# Mutating an antibody Fv against an Lrp/AsnC family regulator

The target is an Lrp/AsnC family transcriptional regulator from the Stenosarchaea group, possibly just one domain of it. The site spans two helices, neighboring loops and a little of a strand.

Target sequence: MTVAYVLCVVSSGTEKETLDKLSQYDGVTDSFIVYGEYDIVLKIEVDSTDELRKFMTDVVRNIPAIERTTTLITI

Starting Fv: VH: EVQLLESGGGLVQPGGSLRLSCAASGIEDYSKYTMYWVRQAPGKGLEWIGSIYSSDTGLTYYADSAKGRFTISRDNSKNTLYLQMNSLRAEDTAVYYCARNNEYSGPTLELWGQGTLVTVSS VL: DIQMTQSPSSLSASVGDRVTITCQASESILFNQLAWYQQKPGKAPKLLIYRASNLQSGVPSRFSGSGSGTDFTLTISSLQPEDFATYYCQQGYYPGDIVLTFGGGTKVEIK

Predicted starting complex, target first:
Amino acid sequence: MTVAYVLCVVSSGTEKETLDKLSQYDGVTDSFIVYGEYDIVLKIEVDSTDELRKFMTDVVRNIPAIERTTTLITI
Amino acid sequence: EVQLLESGGGLVQPGGSLRLSCAASGIEDYSKYTMYWVRQAPGKGLEWIGSIYSSDTGLTYYADSAKGRFTISRDNSKNTLYLQMNSLRAEDTAVYYCARNNEYSGPTLELWGQGTLVTVSS
Amino acid sequence: DIQMTQSPSSLSASVGDRVTITCQASESILFNQLAWYQQKPGKAPKLLIYRASNLQSGVPSRFSGSGSGTDFTLTISSLQPEDFATYYCQQGYYPGDIVLTFGGGTKVEIK
Repeated sequence: MTVAYVLCVVSSGTEKETLDKLSQYDGVTDSFIVYGEYDIVLKIEVDSTDELRKFMTDVVRNIPAIERTTTLITI
Repeated sequence: EVQLLESGGGLVQPGGSLRLSCAASGIEDYSKYTMYWVRQAPGKGLEWIGSIYSSDTGLTYYADSAKGRFTISRDNSKNTLYLQMNSLRAEDTAVYYCARNNEYSGPTLELWGQGTLVTVSS
Repeated sequence: DIQMTQSPSSLSASVGDRVTITCQASESILFNQLAWYQQKPGKAPKLLIYRASNLQSGVPSRFSGSGSGTDFTLTISSLQPEDFATYYCQQGYYPGDIVLTFGGGTKVEIK
């Protein structure tokens, strides 16, 4: 099992809609709108780093409101 | 007892409109569930029509067959899901089911109503 | 659209037989988010298996699910007369949107 945190910057005014969409995926075990440099923090639990990569490419990169991300993978 | 009950089906002419309702009972905190419409034409398989998410944003998703003609809404104060169907066609003839997700697994349809029949015929 | 292909489309088996139904997705299924449903004639579908392998509460233990990626299997270890039904697989994730897709169904008939 791999645990990662994905920090997202999103278009102004899209924070709640984007969080709601992302929270519908089983691997997203926690999600928050936050203050600061980033707008959204996701906790992601997946079976492998390959599954994390597929989530990033198939879901996150297909959400236009997400302008950039930073991914932190725990050890 | 947790139950979903559809109503509002019937016979309608092509080009007509119908509004289906799905009343939920026995559900603690109805507003946290995603609600779904799924239909089944006579003798055919299951077809997802659309969904409405649990949040106050009310995110909706529609199958291509429903886009532009059908509208999903919900009233959380009445524990009720709606499907407004416009510009109905013969191929919309089906049993329409409402369903609710499994809280622990994304779009998994844990609870289903018994269905309401919509017949679109001249 | 992700396509879900079930095999076989129908089968006949005797009481006590082991029955296997397969479901193949056109793309890898994220988070093993695949469900199996049973539908008896004139009734609403009933959830059997969620997340590929988790048995829904109240479902007999003779039902089991397995698989990951693109290939999934529903197994009935010892077929019973009440298992006459049509079985559907379903996935719910499509890139960019939440789009549910059902397989075409497998009709199980008891000899």

Numbering runs sequentially along each chain. Antibody residues are marked heavy or light, and unmarked residues belong to the target. All structures, and all verdicts on whether a mutation helps, hurts or preserves binding, come from computation rather than measurement.

At the start, the heavy chain lies along the K16–Q24 helix, the light chain covers Y25 and the helix bearing F55, and both reach D26. Each variant is built from the best design so far and compared with it.

## CDR-H3 and the light-chain loops

The first variant combines heavy S105N with light Y93M/G96Y. Heavy S105 grazes D26. Light Y93 rests on Y25 and hydrogen-bonds to D26 and the Q24 backbone, while light G96 makes a backbone hydrogen bond with D58. Predicted affinity falls sharply, and no reliable pose emerges. Methionine lacks the tyrosine hydroxyl, and a ring at light 96 may crowd the loop, but the effects cannot be separated.

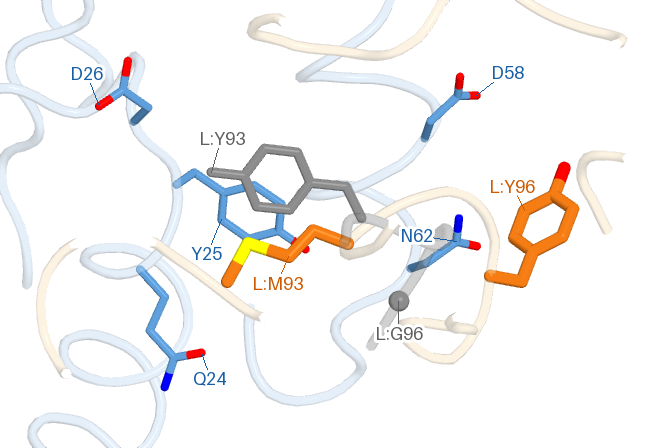
Light Y93M/G96Y near Q24, Y25, D26 and D58, with old side chains gray, new ones orange and target residues blue. Dashes in these pictures mark polar contacts in a single prediction; a bond that most other predictions lack is treated as absent in the text.

Heavy S105D comes with light S28A, which changes a serine lying against K54. This variant is expected to be a much weaker binder and cannot be placed with confidence. A carboxylate beside D26 could repel it, though the alanine may also contribute.

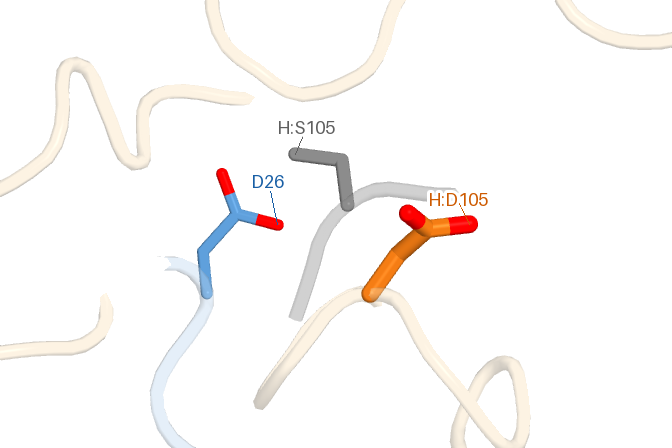
Heavy S105D beside D26.

## CDR-H2 and the D20 helix

In heavy Y53W with light L30M, the original tyrosine lies on D20 and Q24 and hydrogen-bonds to S23 and the D20 backbone. The leucine sits against K54 and F55. The pair is predicted to impair binding severely, leaving the pose uncertain. A larger ring or a more flexible aliphatic chain might each disturb the fit.

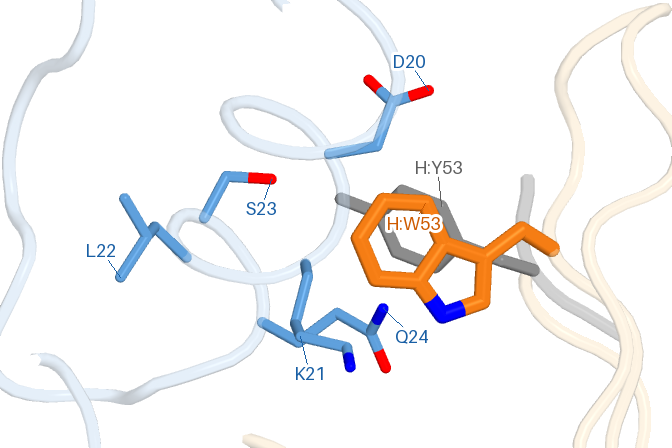
Heavy Y53W laid onto the earlier pose, near D20, S23 and Q24.

Heavy L59Y alters a leucine touching E17 and K21, and light G96K replaces the glycine bonded to the D58 backbone. The result is inferior by the score. The tyrosine keeps the packing and adds a hydrogen bond to K21, while the lysine meets N62. The backbone bond to D58 disappears, as does the salt bridge from heavy D56 to K16, and these losses may outweigh the gains.

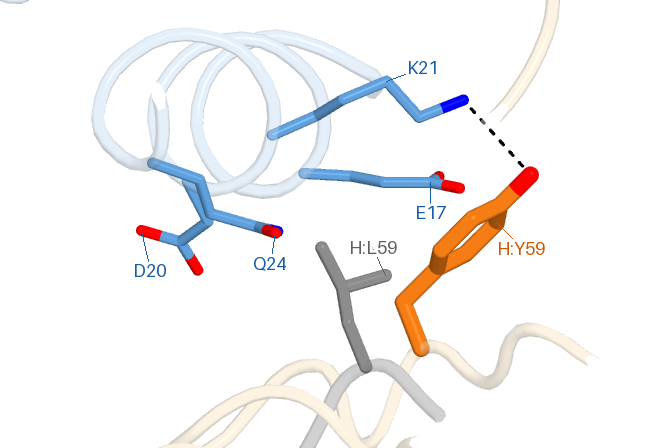
Heavy L59Y near E17 and K21.

Heavy Y53W returns with light Y93T, replacing the tyrosines over D20 and Y25, respectively. Predicted affinity falls. The tryptophan covers D20, K21 and Q24 without hydrogen bonding, and the threonine only brushes Y25. Light Q33 gains a bond to the D26 backbone, but heavy D56 lets go of K16 and heavy Y61 loses its bond to Q24. Threonine is probably too short to stand in for the ring, although tryptophan may share the cost.

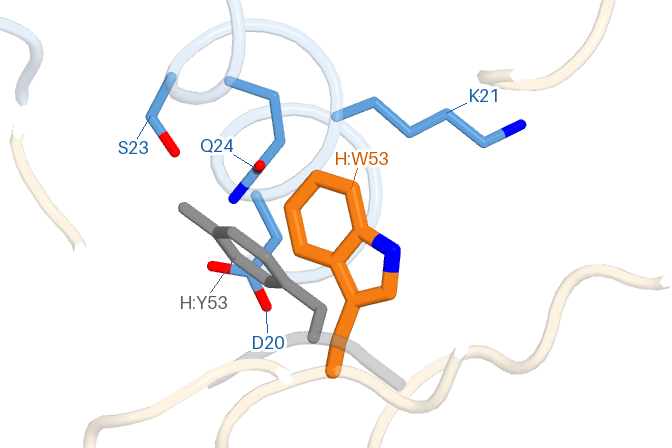
Heavy Y53W among D20, K21, S23 and Q24.

## CDR-L1 and the patch around F55

Light S28R/F31Y changes the serine beside K54 and a phenylalanine nestled among Y25, G27, V46, E51 and F55, with its backbone bonded to E51. The variant is far inferior by the score and has no dependable pose. The largely nonpolar pocket may not accommodate a hydroxyl, and arginine brings positive charge close to K54.

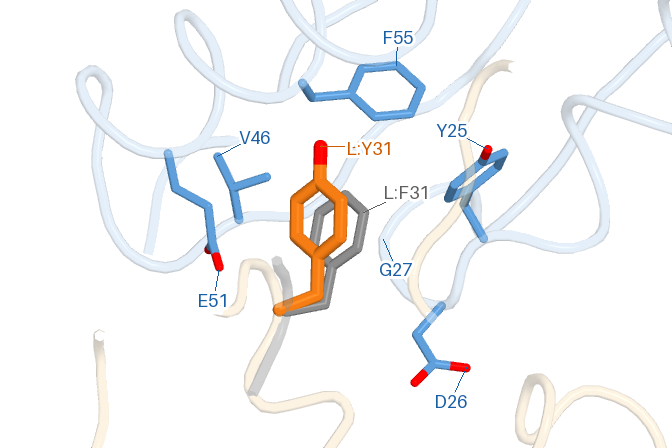
Light F31Y laid onto the earlier pose, among Y25, G27, V46, E51 and F55.

Heavy S55T, at a position with no lasting target contact, accompanies light L30W at the leucine against K54 and F55. Predicted affinity drops steeply, and the docking becomes uncertain. The indole may be too bulky for this spot, though a threonine effect on CDR-H2 remains possible.

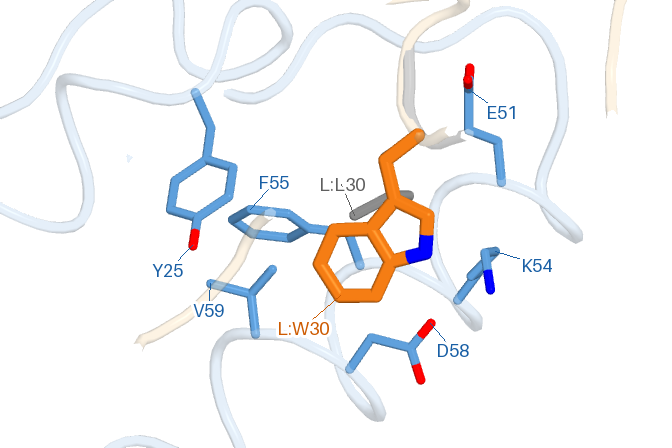
Light L30W laid onto the earlier pose, near Y25, K54 and F55.

## Heavy-chain loops around Q24 and D26

Heavy Y53H/G106K replaces the tyrosine over D20 and Q24 and a glycine whose backbone bonds to D26. The pair is predicted to improve binding and becomes the best design so far. Histidine keeps the packing but gives up the tyrosine's hydrogen bonds. Lysine retains the D26 bond, lies along S23 and Q24, and hydrogen-bonds to the S23 backbone. Light Q33 switches its bond to the D26 backbone. Lysine's reach and positive charge plausibly suit this acidic neighborhood, but neither mutation is tested alone.

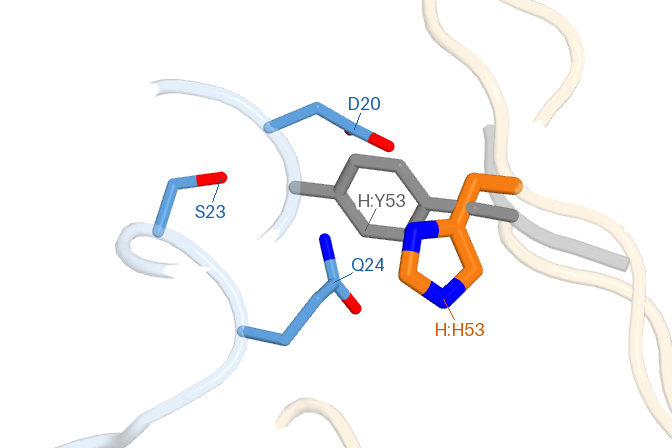
Heavy Y53H near D20, S23 and Q24.

Heavy T34W/P107Q is combined with light P95K. Both heavy residues skim Q24, the proline also grazing D26, and light P95 rests on D58. Predicted affinity rises, and all three mutations carry forward. Tryptophan lies on D20 and Q24 and hydrogen-bonds to D20, glutamine packs and bonds with Q24, and lysine stays against D58. Light Q33 gains contact with Q24 and Y25. Turning glancing contacts into close ones seems to outweigh the lost bonds from heavy K106 to S23 and from light G96 to D58.

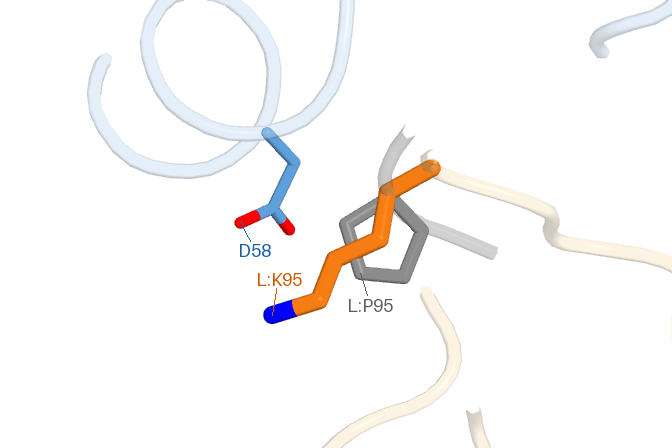
Light P95K beside D58.

Heavy S55G/S105H changes the noncontacting CDR-H2 serine and the serine that now hydrogen-bonds to D26. A much weaker binder is expected. Glycine makes no steady contact, histidine leans on D26 without the bond, and light E27 loses a salt bridge to K54. A small hydroxyl may suit D26 better than a ring does.

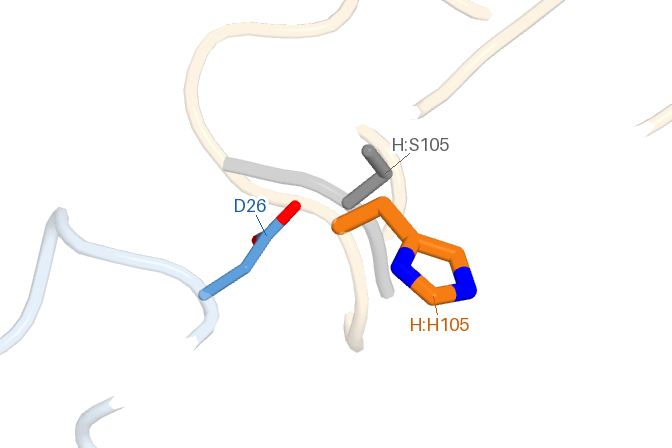
Heavy S105H beside D26.

## CDR-L1 and the edges of the site

Heavy L59T and light L30V shorten two leucines, the first touching E17 and the second E51, K54 and F55. The combination is predicted to impair binding greatly. The pose shifts, threonine only skims E17 and D20, and valine settles on Y25, F55 and V59. Light E27 and S28 both leave K54. The shorter, beta-branched side chains may lack the necessary reach, and new hydrogen bonds to S23 and D26 do not appear to compensate.

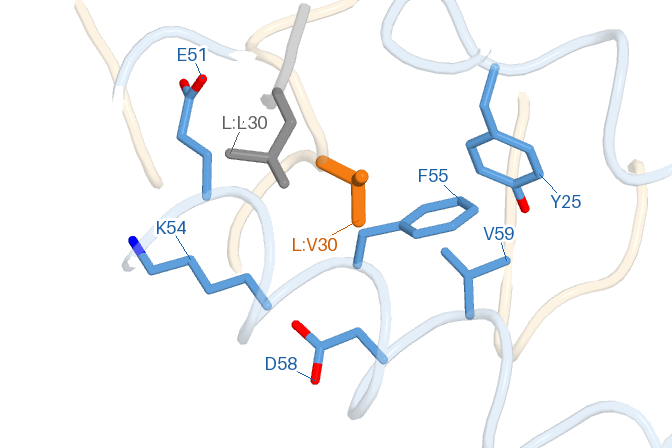
Light L30V near Y25, K54, F55 and V59.

Heavy S55G/E110D alters two residues that have no persistent contact with the target. It is superior by the score and takes over as the best design so far. Neither new residue makes steady contact either, but the pose shifts. Heavy L59 reaches K16, heavy Y61 bonds to D20, and light L30 meets Y25. Light E27 and S28 leave K54, and light E27 also escapes the like charge of D58.

The benefit is presumably indirect, perhaps through loop shape. Since heavy S55G and the loss of the K54 salt bridge are tolerated here, heavy S105H looks the likelier cause of the earlier drop.

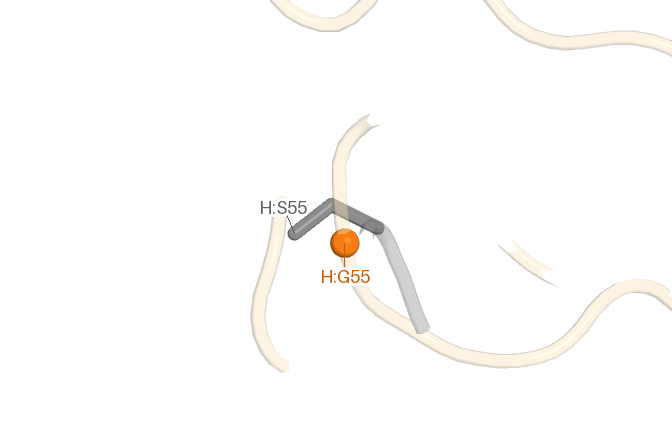
Heavy S55G, with the old binder laid onto the new pose and no target residue close enough to draw.

## Both sides of the Y25–G27 loop

Heavy K106G/Q107W is joined by light K95S. Heavy K106 lies on Q24 with its backbone bonded to D26, heavy Q107 packs and bonds with Q24, and light K95 now touches N62. Predicted affinity falls a long way, with no trustworthy pose. The variant removes two positive charges facing an acidic target and the amide that pairs with Q24, any of which could matter.

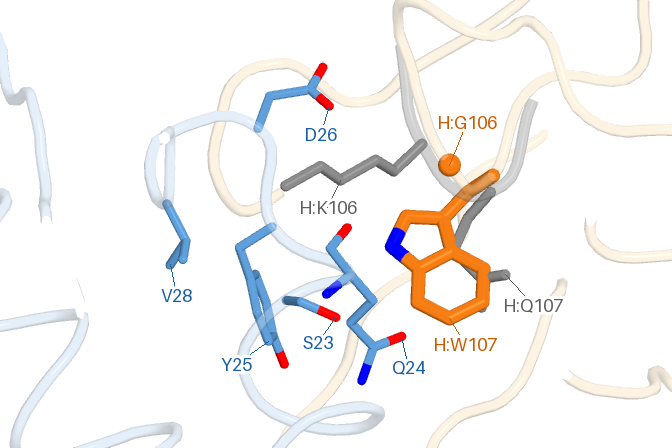
Heavy K106G/Q107W laid onto the earlier pose, near Q24, Y25 and D26.

Light L30A/R51W replaces the leucine on Y25, K54 and F55 and an arginine that forms a salt bridge with D26. The variant ends up far inferior by the score, its placement unresolved. Alanine likely leaves the hydrophobic patch underfilled, and tryptophan cannot balance the charge of D26.

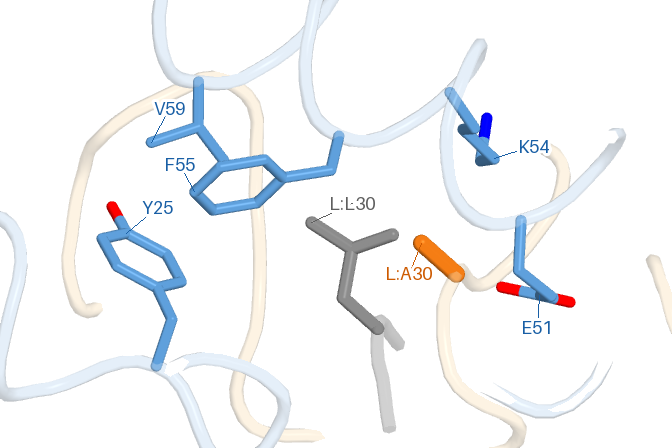
Light L30A near Y25, K54 and F55.

Heavy H53D/S105K comes with light F31H. Heavy H53 now hydrogen-bonds to D20, heavy S105 bonds to D26, and light F31 fills its pocket beside V46 and F55. This is expected to be a far weaker binder, and no convincing pose is found. Aspartate may repel D20, lysine may be too long despite its favorable charge, and histidine may be too polar for the pocket.

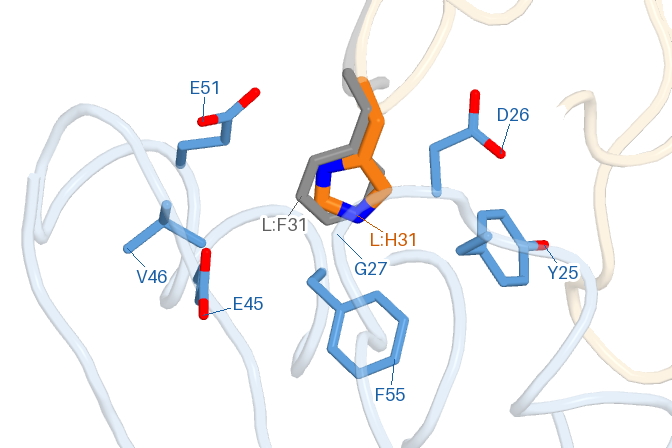
Light F31H laid onto the earlier pose, among Y25, V46, E51 and F55.

Heavy H53Y/Q107W replaces the histidine bonded to D20 and the glutamine bonded to Q24. Predicted affinity declines. Tyrosine lies on D20 and K21 without a hydrogen bond, and tryptophan turns from Q24 to pack and bond with D26. Heavy T57 gains contacts with K16 and D20, but heavy K106 loses its backbone bond to D26 and light L30 leaves Y25. The larger rings may be unsettling their neighbors.

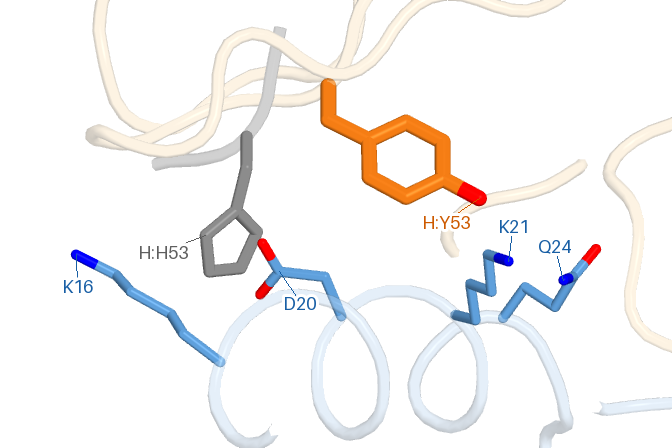
Heavy H53Y near D20, K21 and Q24.

Light L30F/F31I/I98T changes the leucine on Y25, K54 and F55, the pocket phenylalanine, and an isoleucine now lying on D20 and K21. These mutations are predicted to impair binding substantially. In a shifted pose, the new phenylalanine keeps the leucine's contacts and adds V59, while threonine hydrogen-bonds to Q24. The isoleucine at light 31 retains only the backbone bond to E51, and heavy H53 loses D20. The vacated pocket is a plausible cause, which a ring one position away apparently cannot remedy.

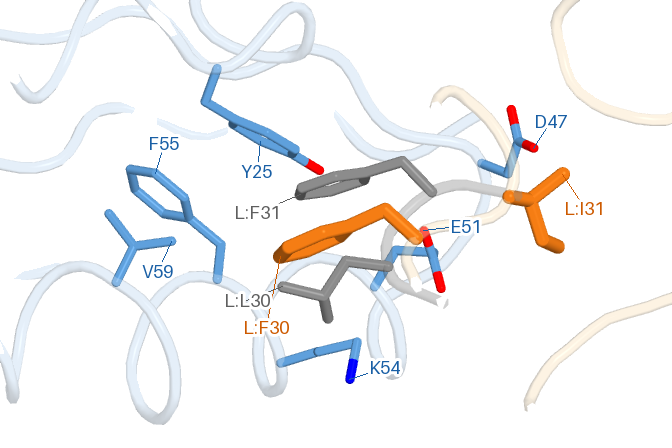
Light L30F/F31I near Y25, E51, F55 and V59, with the old binder laid onto the new pose.

Heavy K106P/Q107W replaces the lysine that touches Q24 and bonds to D26, together with the glutamine paired with Q24. Predicted affinity plunges, and the pose is no longer well defined. Heavy Q107W still allowed a pose when paired with heavy H53Y, which points toward the proline. It removes the positive charge, lacks a backbone NH and constrains the loop.

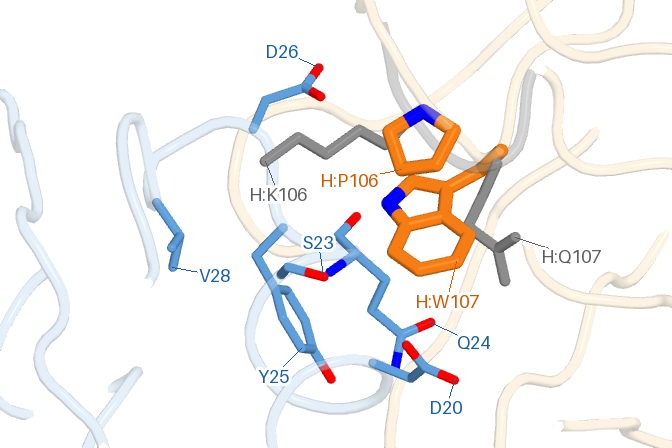
Heavy K106P/Q107W laid onto the earlier pose, near Q24, Y25 and D26.

## What the target wants from a binder

The best design overall carries heavy T34W/Y53H/S55G/G106K/P107Q/E110D and light P95K. It is expected to be a much stronger binder than the starting Fv, and its interface is modelled with confidence.

Final Fv: VH: EVQLLESGGGLVQPGGSLRLSCAASGIEDYSKYWMYWVRQAPGKGLEWIGSIHSGDTGLTYYADSAKGRFTISRDNSKNTLYLQMNSLRAEDTAVYYCARNNEYSKQTLDLWGQGTLVTVSS VL: DIQMTQSPSSLSASVGDRVTITCQASESILFNQLAWYQQKPGKAPKLLIYRASNLQSGVPSRFSGSGSGTDFTLTISSLQPEDFATYYCQQGYYKGDIVLTFGGGTKVEIK

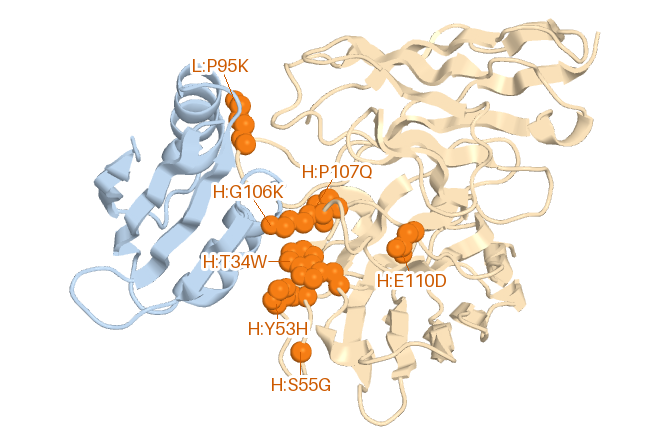
The final complex, with the target pale blue, the binder pale orange and side chains that differ from the start as orange spheres.

Because mutations always come in groups, preferences at single positions remain inferences.

On the hydrophobic side, the predictions favor phenylalanine at light 31 in the pocket formed by Y25, G27, V46, E51 and F55. They also favor leucine at light 30 against Y25, K54 and F55, and the ring of light Y93 on Y25. Every variant altering these positions ranks lower.

At D26, they favor hydrogen-bond partners and positive charge: the small hydroxyl of heavy S105, the backbone of heavy K106, the amide of light Q33 and the salt bridge from light R51.

Along the D20 helix, they favor rings at heavy W34, H53 and Y61 against D20, with the histidine and tyrosine hydrogen-bonding to it. Heavy K106 and the amide of heavy Q107 meet Q24. Heavy L59 and light I98 supply aliphatic packing, and light D97 forms a salt bridge with K21.

The predictions argue against acidic side chains facing D20 or D26, polar or nonaromatic replacements at light 31, resizing light 30, proline at heavy 106, and tryptophan at heavy 53 or 107. Positions outside the contact surface deserve attention too, since they can shift the modelled pose.